# A helical minibinder for an MCBG-like protein

The starting design was a 63-residue helical minibinder that laid its first two helices across a surface formed mostly by loops of its target, an MCBG-like protein (microcin resistance protein) from Croceibacter. All structures and outcomes here are computational predictions, and real binding may differ.

Target sequence: MEHQFIADQELSQKDFTVEAFAVGDYESCTFKNCNFANVNLSQVKFIDCEFEACNLSSANIYETGFQDVAFFECKMLGLQFDKADTFGFSIIVKDCQLNHASFYKVNLNSSSFEGCNFQQADFSEASLKGITLTNCNFQLAVFDGTNLEHANFKGATNYTINPEKNRITKAKFNYPEVLGLLEAYQITVED

Starting binder: MSEEDEEYRIKRLLDSAAQIIEELPKVDDSEQKEFYKEILEIVLNELKELGVDTDAYEYWLNN

Predicted starting complex, target first:
Amino acid sequence: MEHQFIADQELSQKDFTVEAFAVGDYESCTFKNCNFANVNLSQVKFIDCEFEACNLSSANIYETGFQDVAFFECKMLGLQFDKADTFGFSIIVKDCQLNHASFYKVNLNSSSFEGCNFQQADFSEASLKGITLTNCNFQLAVFDGTNLEHANFKGATNYTINPEKNRITKAKFNYPEVLGLLEAYQITVED
Amino acid sequence: MSEEDEEYRIKRLLDSAAQIIEELPKVDDSEQKEFYKEILEIVLNELKELGVDTDAYEYWLNN
């Protein structure tokens, strides 16, 4: 088996919509201000990589590896993580736009999120057990059959999570956003 | 992707499109409106890839 391997590179201000992105294993690489929008990243492996201020919106991540990968201030609209390679999957995501991303059936237990926009993201049948979701926006995000045990919603906003359809034991919720657990009951909450 | 997962994904995409279209008339800020249209375009492109007719939604991208 041949291993094509790209290591210890810093790529800055590259536009991969107009120049080719080589398929291979990228280890300990940093991508700064790079454009990956709609780029085919299928079969690419990212290991111990960091993305800063990149646009990855609608990139094709079919069987793409994400092992200990960090994203900071990235635009990641519509990414389908349910199609990513599950081996060693672990992402740390801070201050990113993940609107319309899919985490359907994904195990996120080795991941963490802070300050992310998850508007219309899909967490159905995902596991977020014990993870940090600090300061995230969950407007219209879907939680159905989701494992949220021990998850930390500190500073999170706009979540709607039906306790009858999700595992929420020992999750930490915040006031007054915790009323989002009661949405399905169509109640009136008075001041 | 199983047929059941594909059917699930189509339902999610249609719901997402409908949610965006419901919000668009309520948005006064032009930058926020363009952001919603960007997301709608992503949703519609995924629907097209799955063989769903999106002509009914194209009005909202252009208006």
């Amino acid at each position: 088996m041949e291993h094509q391997f790209i290591a210890d590179q810093e790529l800055s201000q590259k536009d991969f919509t107009v120049e080719a992105f080589a398929v291979g294993d990228y280890e300990s690489c940093t991508f700064k201000n790079c454009n990956f929008a709609n780029v085919n990243l299928s079969q690419v492996k990212f290991i111990d990589c960091e993305f800063e201020a990149c646009n990855l919106s609608s990139a094709n991540i079919y069987e793409t590896g994400f092992q200990d990968v960090a994203f900071f201030e990235c635009k990641m609209l519509g990414l389908q993580f349910d199609k990513a390679d599950t081996f060693g999957f672990s992402i740390i995501v801070k201050d990113c736009q993940l609107n319309h991303a899919s985490f359907y059936k994904v195990n996120l237990n080795s991941s963490s999120f802070e300050g992310c926009n998850f508007q219309q993201a899909d967490f159905s049948e995902a596991s977020l057990k014990g993870i940090t979701l600090t300061n995230c926006n969950f407007q219209l995000a879907v939680f159905d059959g989701t494992n949220l045990e021990h998850a930390n919603f500190k500073g999170a906003t706009n979540y709607t999570i039906n306790p009858e359809k999700n595992r929420i034991t020992k999750a930490k919720f915040n006031y007054p956003e915790v009323l989002g657990l009661l949405e399905a009951y169509q109640i009136t909450v008075e001041d | 992707m199983s047929e059941e997962d594909e059917e699930y994904r189509i339902k999610r995409l249609l719901d997402s499109a409908a949610q965006i279209i419901e919000e668009l008339p309520k948005v006064d800020d032009s930058e926020q409106k363009e952001f919603y249209k960007e997301i709608l375009e992503i949703v519609l492109n995924e629907l097209k890839e799955l063989g769903v007719d999106t002509d009914a939604y194209e009005y909202w991208l252009n208006n």

On binder helix 1, Asp5 and Tyr8 lay against the target's Tyr104, while Ser16, Gln19 and Ile20 gathered around its Gln120. On helix 2, Phe35, Ile39, Ile42 and Val43 covered the target's Leu77, Asn99 and His100, flanked by the binder's Glu38 and Glu46. Each variant was built from, and compared with, the best design so far, called the incumbent.

## The Tyr104 and Gln80 regions

D5N/Y8R/L13Q, all on helix 1, ranked far lower than the starting design. Asn5 still touched the target's Tyr104 but, being neutral, lost the salt bridge to Lys105. Arg8 paired with the target's Asp122 and gave up the tyrosine's hydrogen bond to Ser124. Gln13 gained a hydrogen bond to the target's His100, while binder Glu46 lost its own. These polar exchanges may have been costly, but no single mutation could be blamed.

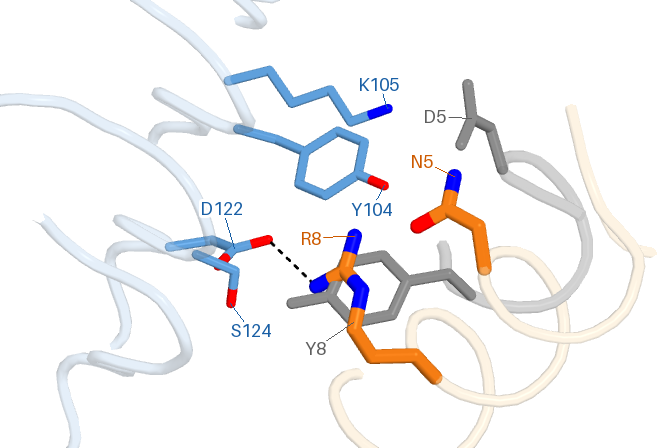
Y8R and D5N near target Tyr104, Lys105, Asp122 and Ser124, with old side chains gray, new ones orange and target residues blue. These views use one predicted model apiece and draw its polar contacts as dashes; the description keeps to bonds found in a majority of the models.

R12S/E38W/E46Y scored far below the incumbent, and the binder could no longer be placed reliably. Previously, Arg12 had rested on the target's Val142, Glu38 had formed a salt bridge with Lys75, and Glu46 had hydrogen-bonded to Gln80 and His100. Shortening the arginine and replacing both acids with bulky rings plausibly disturbed both helices at once.

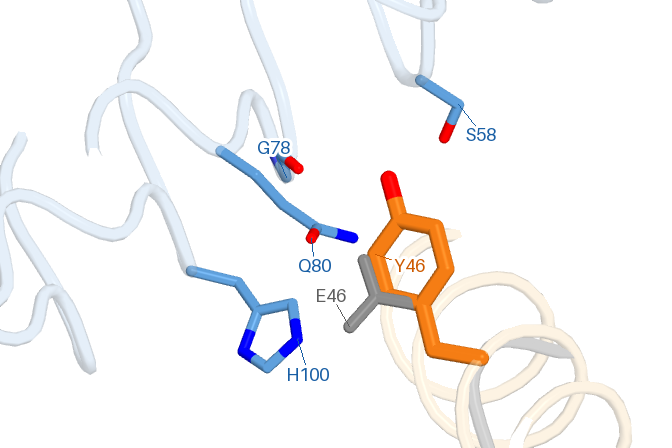
E46Y near target Gly78, Gln80 and His100, with the variant superimposed on the earlier design's pose.

Y8F/L13P was predicted to impair binding. Phe8 kept the packing against the target's Tyr104 and Asp122 but lacked the hydroxyl that had bonded to Asp122 and Ser124. Pro13, like the leucine, only grazed the target's His100. Proline has no backbone NH to donate within a helix, so strain in helix 1 may also have contributed.

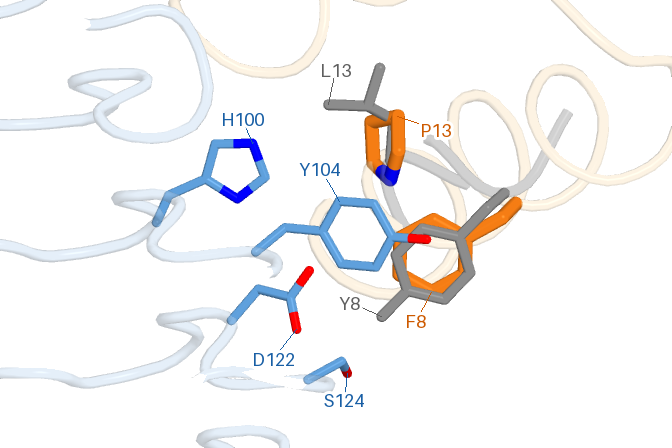
Y8F and L13P with target His100, Tyr104, Asp122 and Ser124.

Y8H/E46Q was predicted to stabilize the complex and became the incumbent. His8 kept a ring against the target's Tyr104 and a hydrogen bond to Asp122, though none to Ser124, so that bond appeared dispensable. On helix 2, Gln46 retained the bond to the target's His100, now packed against Gln80, and reached the backbone of Gly78. Unlike a carboxylate, an amide can donate as well as accept hydrogen bonds, which may suit this loop. Either mutation could have supplied the gain.

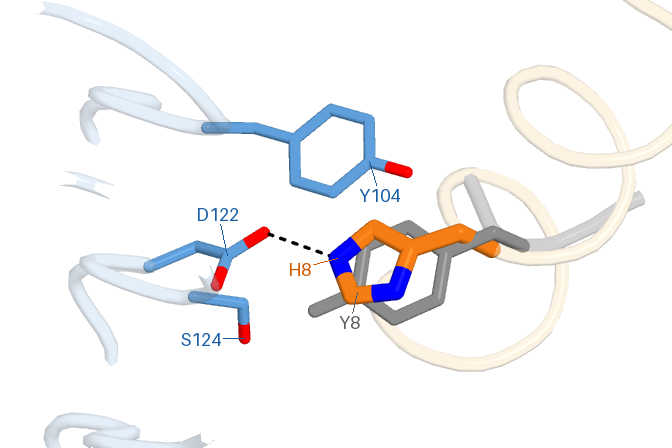
Y8H beside target Tyr104, Asp122 and Ser124.

D5Y/H8I/I20N ranked lower than this new incumbent. Ile8 and Asn20 made no lasting contact with the target. Tyr5 took over the histidine's packing on Tyr104 and its bond to Asp122, but could not replace the aspartate's salt bridge to Lys105. Binder Arg9 also lost a salt bridge to the target's Asp82. One tyrosine seemed a poor substitute for an acid and a polar ring together.

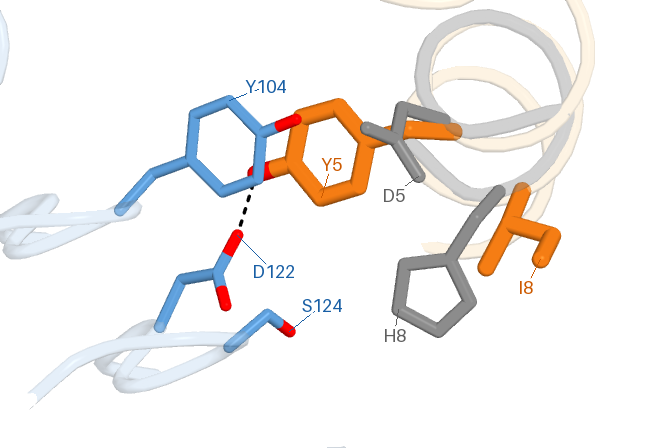
D5Y and H8I near target Tyr104, Asp122 and Ser124, with the old binder superimposed on the new pose.

## Around Leu77 and His100

L13Q/I39R/I42E was predicted to destabilize the complex severely, and no dependable pose emerged. Leu13 had hardly reached the target's His100, but Ile39 and Ile42 on helix 2 had both packed against its Leu77. Charged groups are costly to bury against a leucine, making these two mutations the likelier cause, although Gln13 was never tested alone.

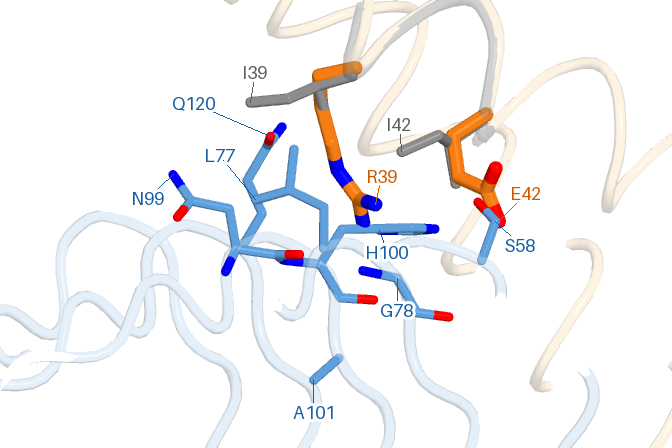
I39R and I42E near target Leu77, Asn99 and His100, with the variant placed on the earlier design's pose.

L13N/S16N/V43I scored above the incumbent and replaced it. Asn13 turned a glancing contact into a hydrogen bond with the target's His100. Ser16 had bonded to the target's Gln120 through its backbone; Asn16 kept that bond, added others to His100 and the Gln120 backbone, and packed against both residues. The slightly larger Ile43 continued to rest on His100. Short amides appeared well matched to this polar patch, though the credit belonged to the mutations as a set.

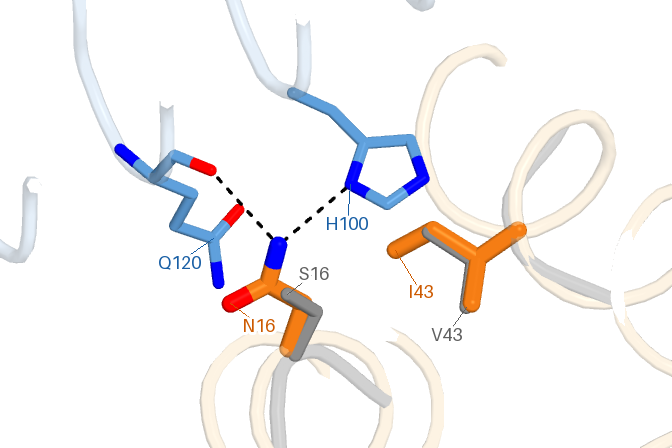
S16N and V43I with target His100 and Gln120.

## Position 12 and the Asp122 region

R12F/I20T ranked about level with the incumbent and was not adopted. On helix 1, Arg12 had packed against the target's Asp122 and Val142, and Phe12 extended this contact to His100, Gln120 and Ala121. Thr20 hydrogen-bonded to Gln120 where the isoleucine had packed. The broader contact brought no clear advantage.

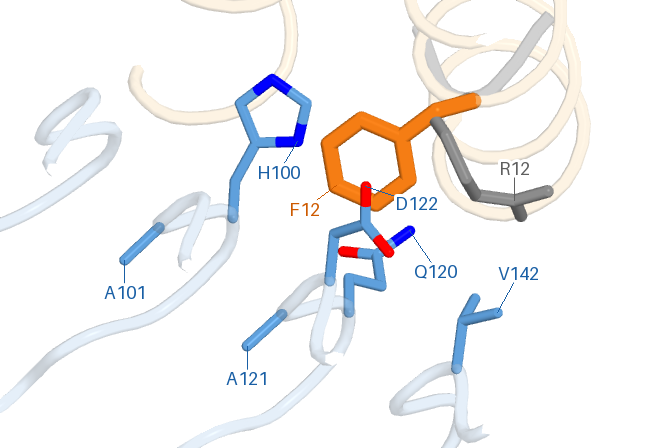
R12F among target His100, Gln120, Ala121, Asp122 and Val142.

R9A/R12F left predicted binding essentially unchanged. Phe12 made similar contacts, apart from Val142, and Ala9 lost touch with the target. Arg9 had formed a salt bridge with the target's Asp82 but also lay against the positively charged Lys83, so attraction and repulsion may have roughly cancelled.

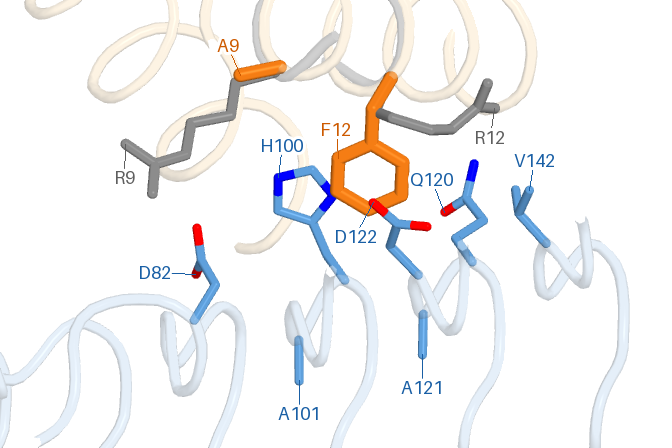
R12F and R9A with target Asp82, His100, Gln120 and Asp122.

R12F/I20T/L24I also scored on a par with the incumbent. Phe12 and Thr20 repeated their earlier contacts, and position 24 on helix 1 stayed clear of the target as either leucine or isoleucine.

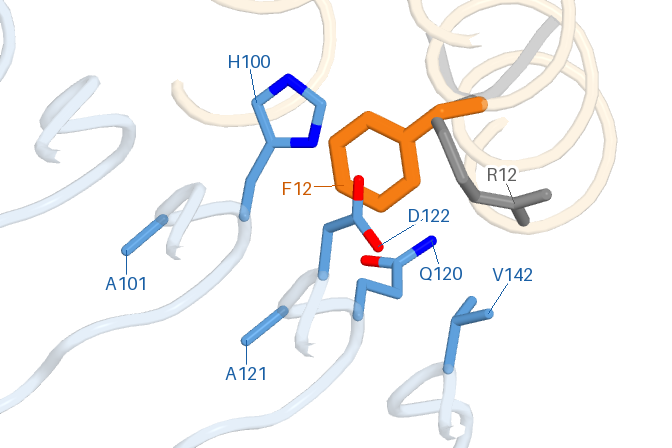
R12F beside target His100, Gln120, Asp122 and Val142.

R12F/A18G neither raised nor lowered the ranking appreciably. Phe12 again spread from the target's His100 to Val142, while neither Ala18 nor Gly18 engaged the target. Glycine usually weakens a helix, but no net penalty showed.

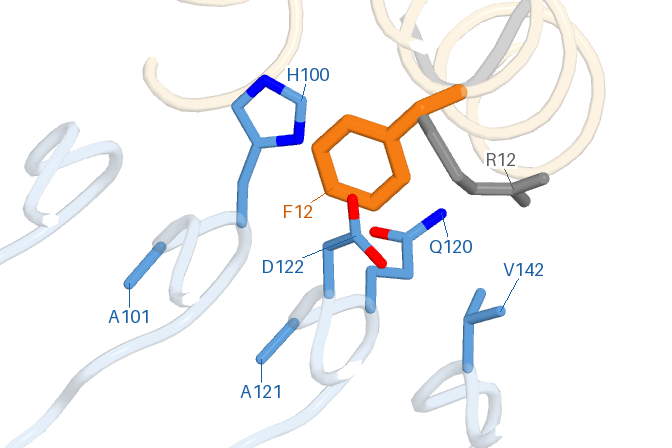
R12F with target His100, Ala121, Asp122 and Val142.

For R12F/N62H, the predicted stability of the complex was much the same. Position 62, on helix 3, had no steady target contact before or after, and Phe12 sat as before. Across these differing backgrounds, phenylalanine appeared tolerated at position 12 without being preferred.

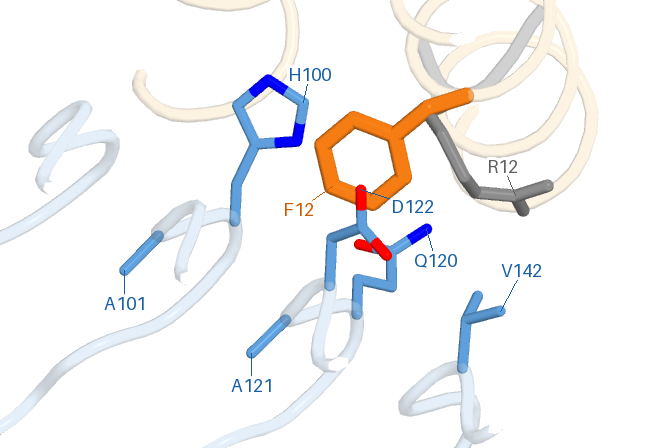
R12F against target Gln120, Ala121, Asp122 and Val142.

## The rim and outer faces

Q19T/F35W scored close to the incumbent. Gln19 on helix 1 had bonded to the target's Gln120 and packed on Leu140, whereas the shorter threonine only brushed them. On helix 2, Trp35 kept the phenylalanine's contacts with the target's Leu77 and Gln97, exchanging Asn99 for Lys75. The larger ring may have offset the loss, or both positions may simply have been permissive.

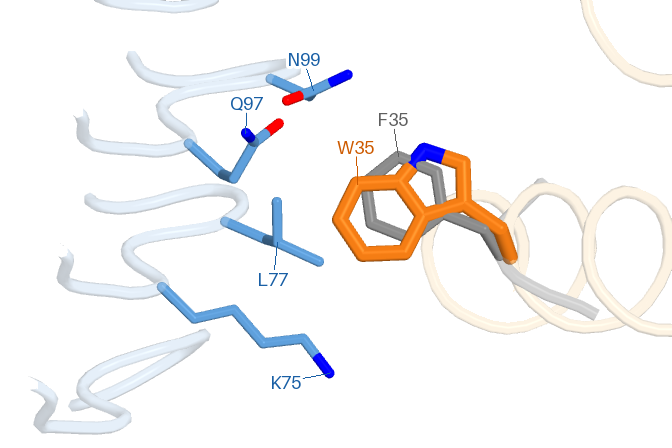
F35W with target Lys75, Leu77, Gln97 and Asn99.

E31K/K48E/W60Y made little difference to predicted binding. Neither the reversed charges on helix 2 nor the smaller ring on helix 3 held any contact with the target, and the original residues had held none either.

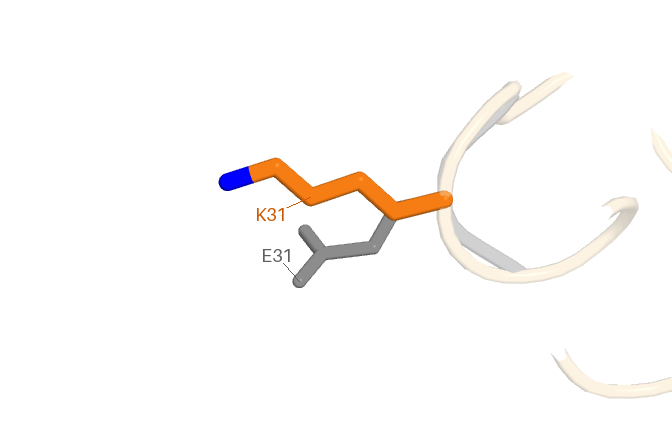
E31K, with no target residue near enough to be drawn.

R9E/P25K ranked alongside the incumbent, which was retained. Glu9 mirrored the arginine, forming a salt bridge with the target's Lys83 while lying near the like-charged Asp82; it also hydrogen-bonded to Gln80. This fitted the idea that the target's adjacent opposite charges favored neither sign. Position 25, on helix 1, remained out of contact.

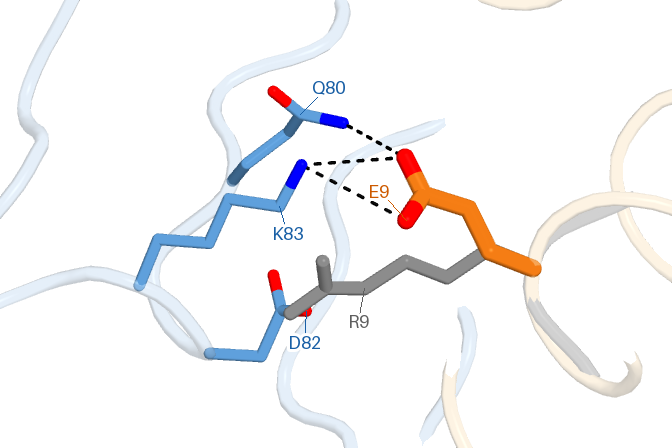
R9E beside target Gln80, Asp82 and Lys83.

## What the target asks of a binder

The best design carried Y8H/E46Q and L13N/S16N/V43I. It ranked higher than the starting design, and its interface was predicted with confidence.

Final binder: MSEEDEEHRIKRNLDNAAQIIEELPKVDDSEQKEFYKEILEIILNQLKELGVDTDAYEYWLNN

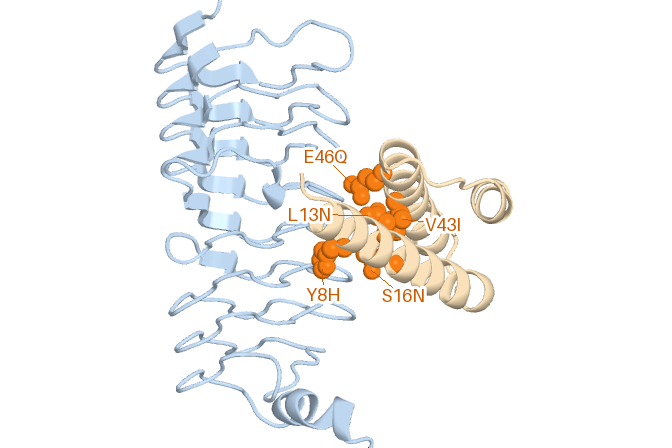
The whole final complex, with the target pale blue, the binder pale orange and side chains that differ from the start shown as orange spheres.

On helix 1, the predictions favored an acid at position 5 facing the target's Lys105, and a polar ring at position 8 that could lie on Tyr104 and bond to Asp122. They also favored short amides at positions 13 and 16, beside the target's His100 and Gln120. On helix 2, they favored nonpolar side chains at positions 35, 39, 42 and 43 over the target's Leu77, Asn99 and His100, bordered by glutamate at 38 for Lys75 and glutamine at 46 for Gly78 and His100. These preferences were inferred from mutations made in combination.

Binder positions 9, 12, 19 and 20 allowed some latitude, and changes away from the interface brought no evident gain. The predictions argued against charges at 39 and 42, bulky rings at 38 and 46 combined with a small residue at 12, proline at 13, and loss of the acid at 5 or the polar ring at 8.